The starting design was a 67-residue minibinder that lay with two helices against a site formed mostly by strands of the gliding motility protein GldC. All structures and outcomes described here came from model predictions, and none was measured in an experiment.

Target sequence: MKQAEIKLNVTLDEQNIPERIDWSSTDGETSEEMPSKAMFLALWDAQYKNSLRIDLWTKDMPYDEMKRFFYETLQTLGDTFLRASGGDPMADKVIGDLRDYCAHFAEKMEVLEDEK

Starting binder sequence: SQLEADMAILILMQSQMANTRVAIAEAEPKAKSSADYRRMLPNLQESLKGEQAQYERFKQRVEAKLQ

A model of the two together, with the target as the first chain:
Amino acid sequence: MKQAEIKLNVTLDEQNIPERIDWSSTDGETSEEMPSKAMFLALWDAQYKNSLRIDLWTKDMPYDEMKRFFYETLQTLGDTFLRASGGDPMADKVIGDLRDYCAHFAEKMEVLEDEK
Amino acid sequence: SQLEADMAILILMQSQMANTRVAIAEAEPKAKSSADYRRMLPNLQESLKGEQAQYERFKQRVEAKLQ
Repeated sequence: MKQAEIKLNVTLDEQNIPERIDWSSTDGETSEEMPSKAMFLALWDAQYKNSLRIDLWTKDMPYDEMKRFFYETLQTLGDTFLRASGGDPMADKVIGDLRDYCAHFAEKMEVLEDEK
Repeated sequence: SQLEADMAILILMQSQMANTRVAIAEAEPKAKSSADYRRMLPNLQESLKGEQAQYERFKQRVEAKLQ
């Protein structure tokens, strides 16, 4: 049996606003903490059948980067649901609609994405 | 410990609410002269209510463990 751990360390100012977000994961003997400017955390509580969500960003998170982060998160969540769906044809159709919306979001918000 | 992890989660939920309160405070004066901010302000307030409800539910679960 293998185990993996992810540690999130959020440094807050005196008003509880995030100054820094650092993360690390165990991968053998040592792990180096890496900086991040934003995090979206969603955990499904198996007992109560609801979501625990913690979405944070640091004071120096630029709005243009937040737009890209949101856009990429939506696309990735759609892909994850398709993989979890076990080939359900309805999931394919519904996630197709989500991808269409993501393209619309990117256009309206002028999200710059390098496809090359 | 699990209690330490639970307390850290509560602190981060408070940070999430603080972010929303800052956004509300920034939007309030702009809503006086901007229809966009006037529309956005109720949405921010509703978000804060949801964050507060999440916090209270989780806090009650933590308190129940301490009995």

On the binder's first helix, Leu12 rested in a hydrophobic patch of target Val10, Ile54 and Leu56, while Gln16 hydrogen-bonded to the backbone of target Arg53 and Asp55. From the second helix, Gln54 also bonded to the backbone of target Arg53, and Arg61 formed a salt bridge with target Asp45. Each step made one replacement in the reference, meaning the best design so far, and was judged against it.

Step 1 changed binder Ser34, a loop residue with no stable target contact, to Asn. The predicted effect was neutral, and the starting design remained the reference. Asn34 did not engage the target either, so one small polar side chain probably served as well as another.

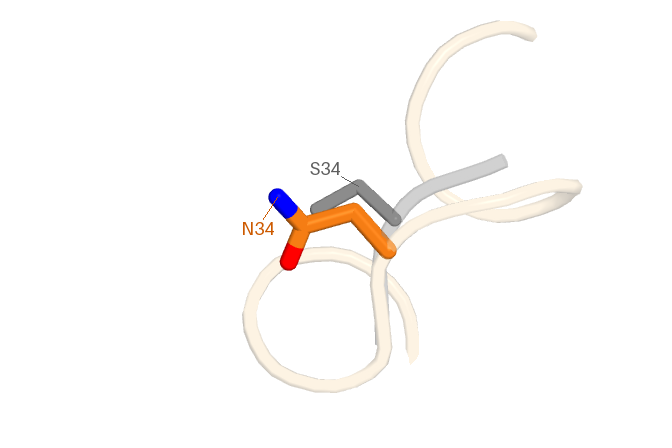
Ser34 to Asn, with the old side chain in gray and the new one in orange; target residues, blue in the close-ups, are too distant to appear here. These views use one predicted model apiece and draw its polar contacts as dashes; the description keeps to bonds found in a majority of the models.

In step 2, binder Leu12, which sat against target Val10, Ile54 and Leu56, was changed to Phe. The modelled interface deteriorated, and Leu was kept. The ring met the same residues, suggesting that this patch suited the shape of a branched aliphatic side chain better than a larger, flat one.

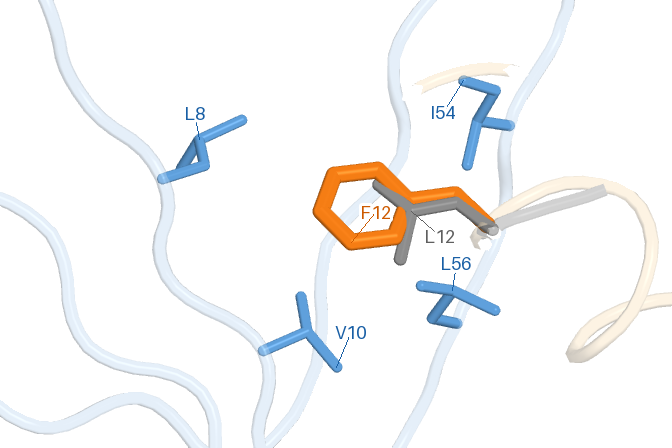
Binder Leu12 to Phe, with target Leu8, Val10, Ile54 and Leu56.

Step 3 changed Met13, a first-helix residue in contact with target Leu52, to Asp. This was predicted to be tolerated, and the reference stood. Asp13 only grazed target Ile54, but binder Ile9 now lay against Leu52 and may have made up for the lost hydrophobic contact.

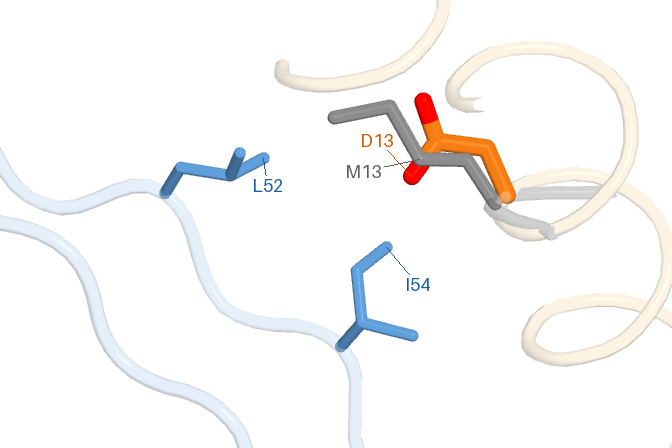
Binder Met13 to Asp, beside target Leu52 and Ile54.

Target Leu52 was also touched from the binder's second helix by Phe58, which step 4 changed to Tyr. Predicted affinity stayed about level, so the replacement was not adopted. Tyr58 preserved the contact, and its hydroxyl apparently added little.

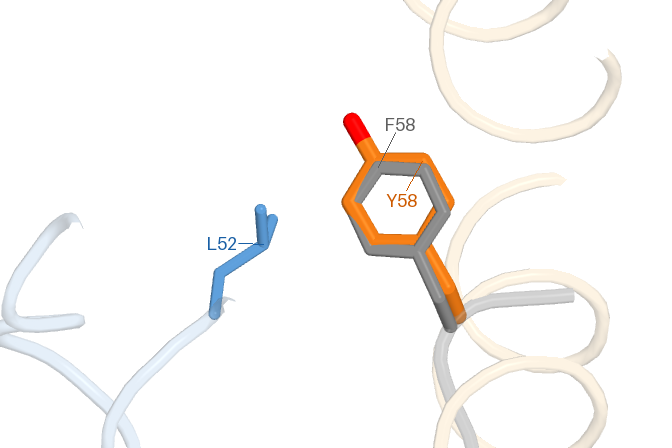
Binder Phe58 to Tyr, next to target Leu52.

Step 5 changed the same Phe58 to Lys, removing the ring beside target Leu52. The modelled interface neither improved nor deteriorated, and Phe stayed. Lys58 made no lasting target contact, while binder Ile9 reached target Ile54. Together with the Tyr result, this implied that the ring at position 58 was dispensable.

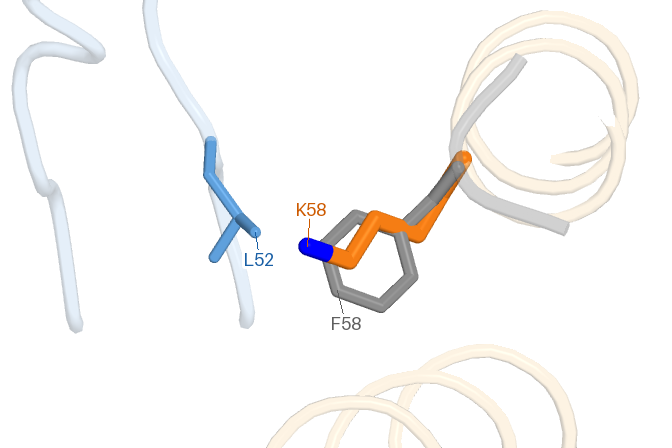
Binder Phe58 to Lys, with target Leu52.

In step 6, Ala18 on the first helix, which touched target Asn16, was changed to Leu. The replacement was predicted to be damaging and was discarded. The binder could no longer be placed reliably on the target, leaving its contacts uncertain. One possibility was that Leu needed more room than the target strand allowed.

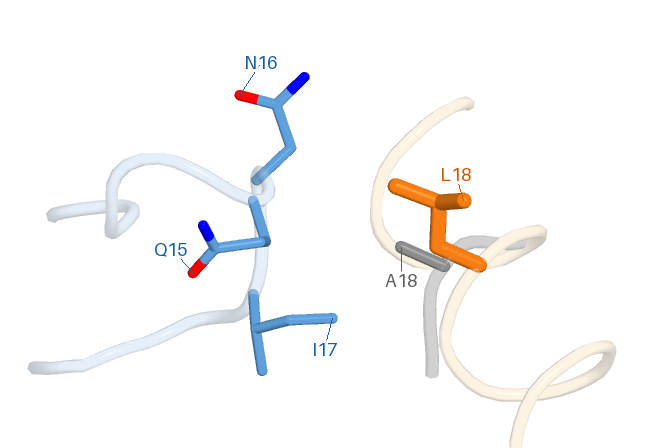
Binder Ala18 to Leu, with target Gln15, Asn16 and Ile17.

Step 7 changed Gln14, which only brushed target Asn16 from the first helix, to Ile. Predicted affinity hardly moved, and the reference was retained. Ile14 sat more firmly against Asn16, but a hydrophobic side chain presumably had little to gain from this polar partner.

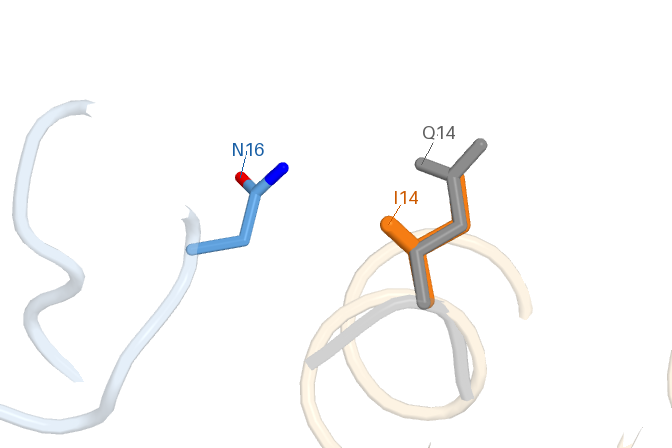
Binder Gln14 to Ile, beside target Asn16.

Ser15, on the binder's first helix, lay against target Leu12 and hydrogen-bonded to the backbone of target Asn16. Step 8 changed it to Val. The predicted effect was negative, and Val was not carried forward. No dependable binding arrangement emerged, so the cause was unclear, although a β-branched side chain could have crowded the target or fitted the helix poorly.

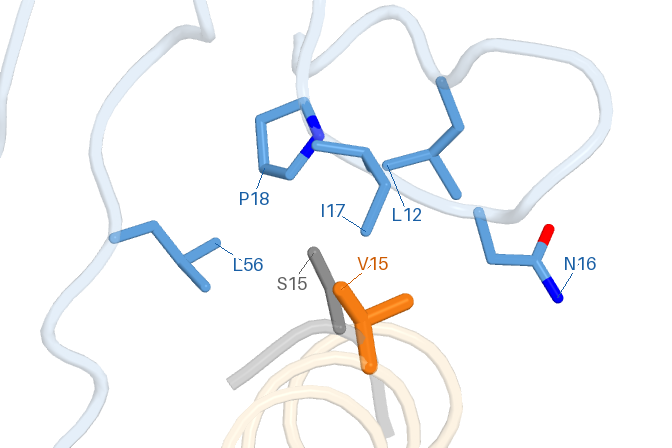
Binder Ser15 to Val, among target Leu12, Asn16, Ile17, Pro18 and Leu56.

Step 9 changed Ile11, a first-helix residue in marginal contact with target Leu12, to Phe. Predicted affinity fell, leaving the reference as it was. The ring still only skimmed that leucine, and binder Gln54 gained packing against target Arg53. These contacts did not explain the decline.

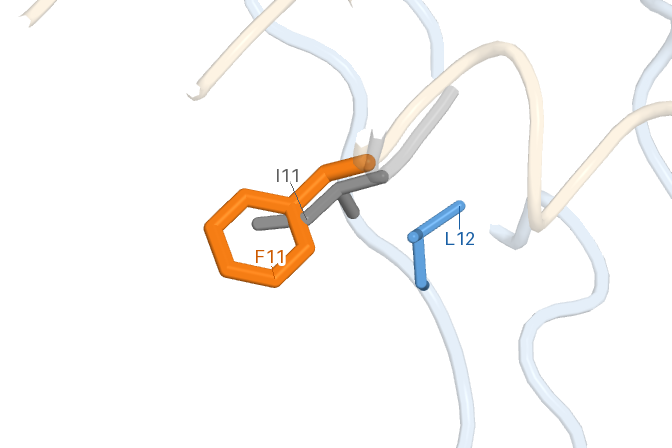
Binder Ile11 to Phe, near target Leu12.

In step 10, binder Ser15, with its contact to target Leu12 and its hydrogen bond to the target Asn16 backbone, was changed to Ala. The modelled interface improved, and this design became the reference. Ala15 gave up the hydrogen bond but stayed against target Leu12. Binder Ile9, Ala18 and Asn19 gained contacts with target Ile54, Ile17 and Pro18, respectively, while binder Leu12 lost touch with target Leu56. A small, nonpolar, helix-favoring residue probably let the helix settle onto this largely hydrophobic surface in a way that the bulkier Val could not.

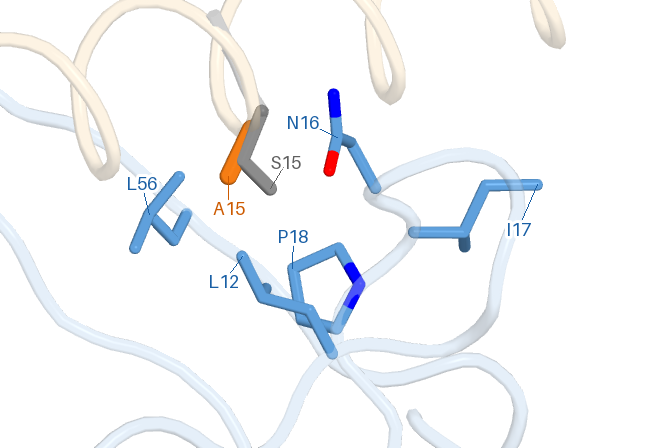
Binder Ser15 to Ala, among target Leu12, Asn16, Ile17, Pro18 and Leu56.

In the new reference, Asn19 on the first helix touched target Pro18 and Trp57 and hydrogen-bonded to the Trp57 backbone. Step 11 changed it to Leu, which was predicted to be tolerated but was not adopted. Leu19 lost the bond and extended its contacts to target Ile17 and Leu56. Binder Leu12 regained target Leu56, whereas binder Ala18 and Val22 parted from target Ile17. The gains and losses seemed to cancel.

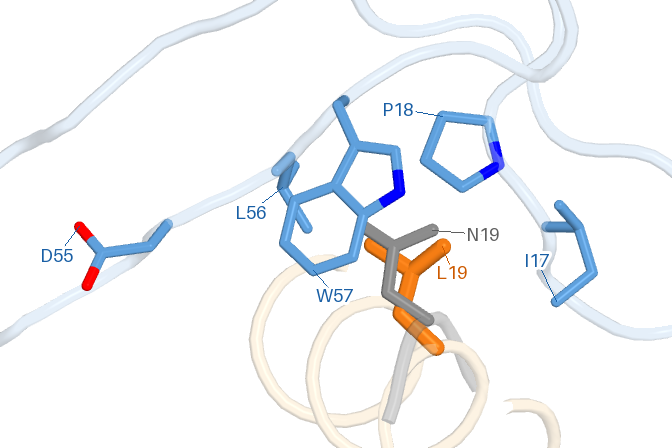
Binder Asn19 to Leu, with target Ile17, Pro18, Asp55, Leu56 and Trp57.

Step 12 changed binder Asn19, the partner of target Pro18 and Trp57, to Met. There was little difference in predicted affinity, and Asn remained. Met19 covered target Pro18, Leu56 and Trp57 without the hydrogen bond. Binder Leu12 again recovered target Leu56, but binder Ile9 left target Ile54, and binder Ala18 and Val22 left target Ile17. As with Leu, new hydrophobic packing may have offset what was lost.

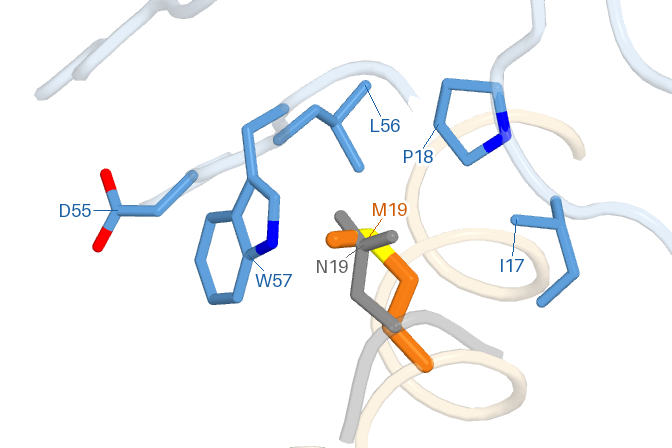
Binder Asn19 to Met, with target Ile17, Pro18, Asp55, Leu56 and Trp57.

In step 13, the same Asn19, bonded to the target Trp57 backbone, was changed to Tyr. Predicted affinity fell sharply, and the replacement was rejected. Tyr19 touched target Ile17, Pro18 and Trp57 and even kept a bond to the Trp57 backbone. The surrounding contacts shifted as they had with Met, and binder Gln54 also met target Leu52, so contacts alone did not account for the drop. The large, rigid ring may have strained a site that could accommodate Asn, Leu or Met.

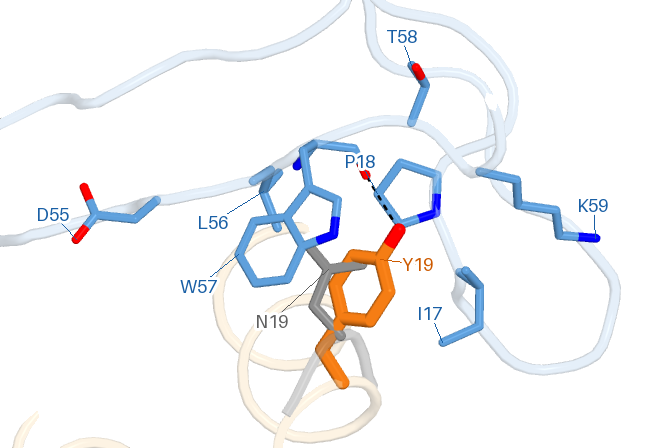
Binder Asn19 to Tyr, with target Ile17, Pro18 and the stretch from Asp55 to Lys59.

Step 14 changed Arg61 on the second helix, which paired with target Asp45 and leaned on Tyr48 in a target loop, to Trp. The predicted effect was negative, so Arg was kept. Trp61 still met Tyr48 but could not form the salt bridge, whose loss was the likely cause.

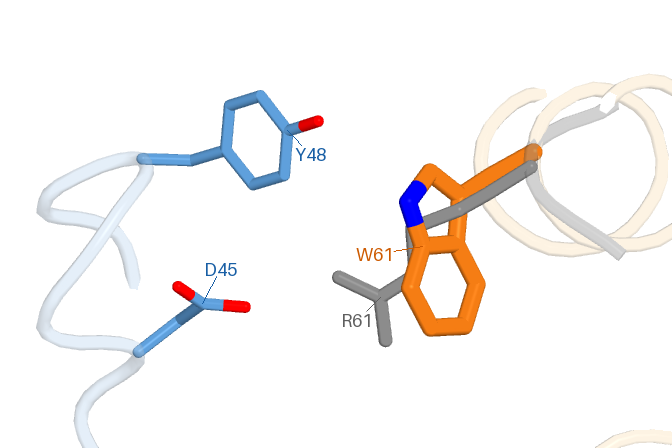
Binder Arg61 to Trp, with target Asp45 and Tyr48.

In step 15, Met40, a second-helix residue without persistent target contact, was changed to Val. This was predicted to be advantageous, and Val40 joined Ala15 in the reference. Val40 formed no stable contact with the target either, so the interface offered no explanation. An indirect effect on the binder's own fold was possible.

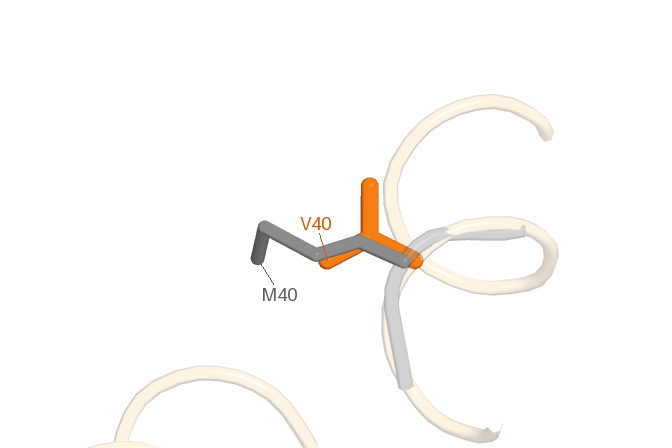
Binder Met40 to Val, with no target residue near enough to be drawn.

Step 16 changed Pro42, also on the second helix and lacking a regular target partner, to Gly. The modelled interface was about as favorable as before, and Pro was retained. Gly42 likewise found no partner, and exchanging one poor helix former for another may have mattered little.

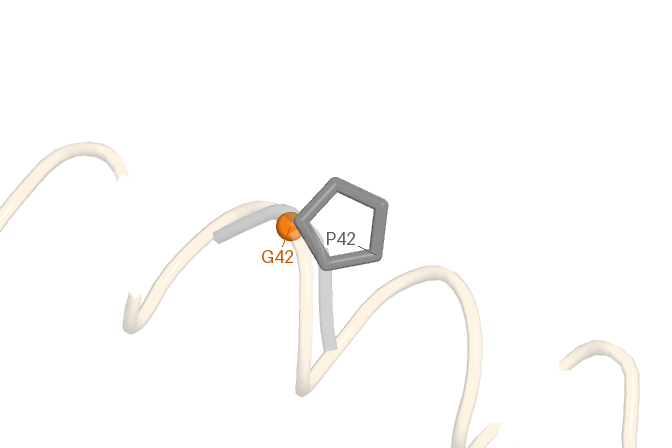
Binder Pro42 to Gly, with no target residue within drawing range.

The best design overall carried Ser15 to Ala and Met40 to Val, and its modelled interface was greatly improved over that of the starting design and was predicted with confidence.

Final binder sequence: SQLEADMAILILMQAQMANTRVAIAEAEPKAKSSADYRRVLPNLQESLKGEQAQYERFKQRVEAKLQ

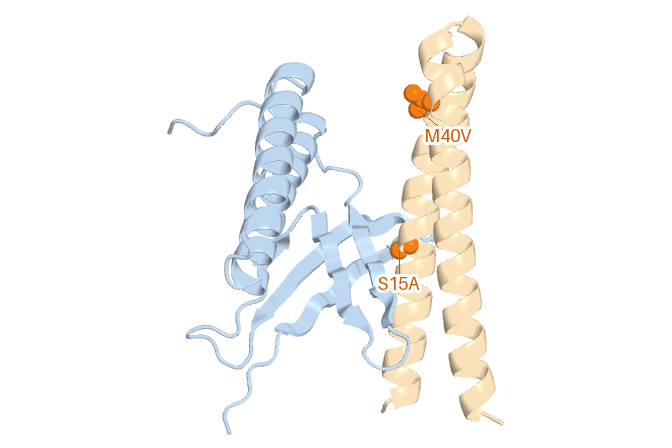
The whole final complex, with the target in pale blue, the binder in pale orange, and the replaced side chains, Ala15 and Val40, as orange spheres.

Against GldC, the predictions favored a first helix that fitted closely onto the target strands. Aliphatic side chains at binder Ile9 and Leu12 covered target Val10, Leu52 and Ile54, while small ones at binder Ala15 and Ala18, together with Val22, met target Leu12 and Asn16 to Pro18. Binder position 19, beside target Trp57, accepted Asn, Leu or Met. Binder Gln16 and Gln54 supplied hydrogen bonds to the target backbone, although neither was varied, and Arg was preferred to Trp at binder position 61, opposite target Asp45. Away from the interface, Val was favored over Met at binder position 40, while positions 13, 14 and 58 tolerated quite different chemistry. The predictions argued against giving up the salt bridge and against added bulk at several first-helix positions: Phe at 11 or 12, Val at 15, Leu at 18 and, above all, Tyr at 19.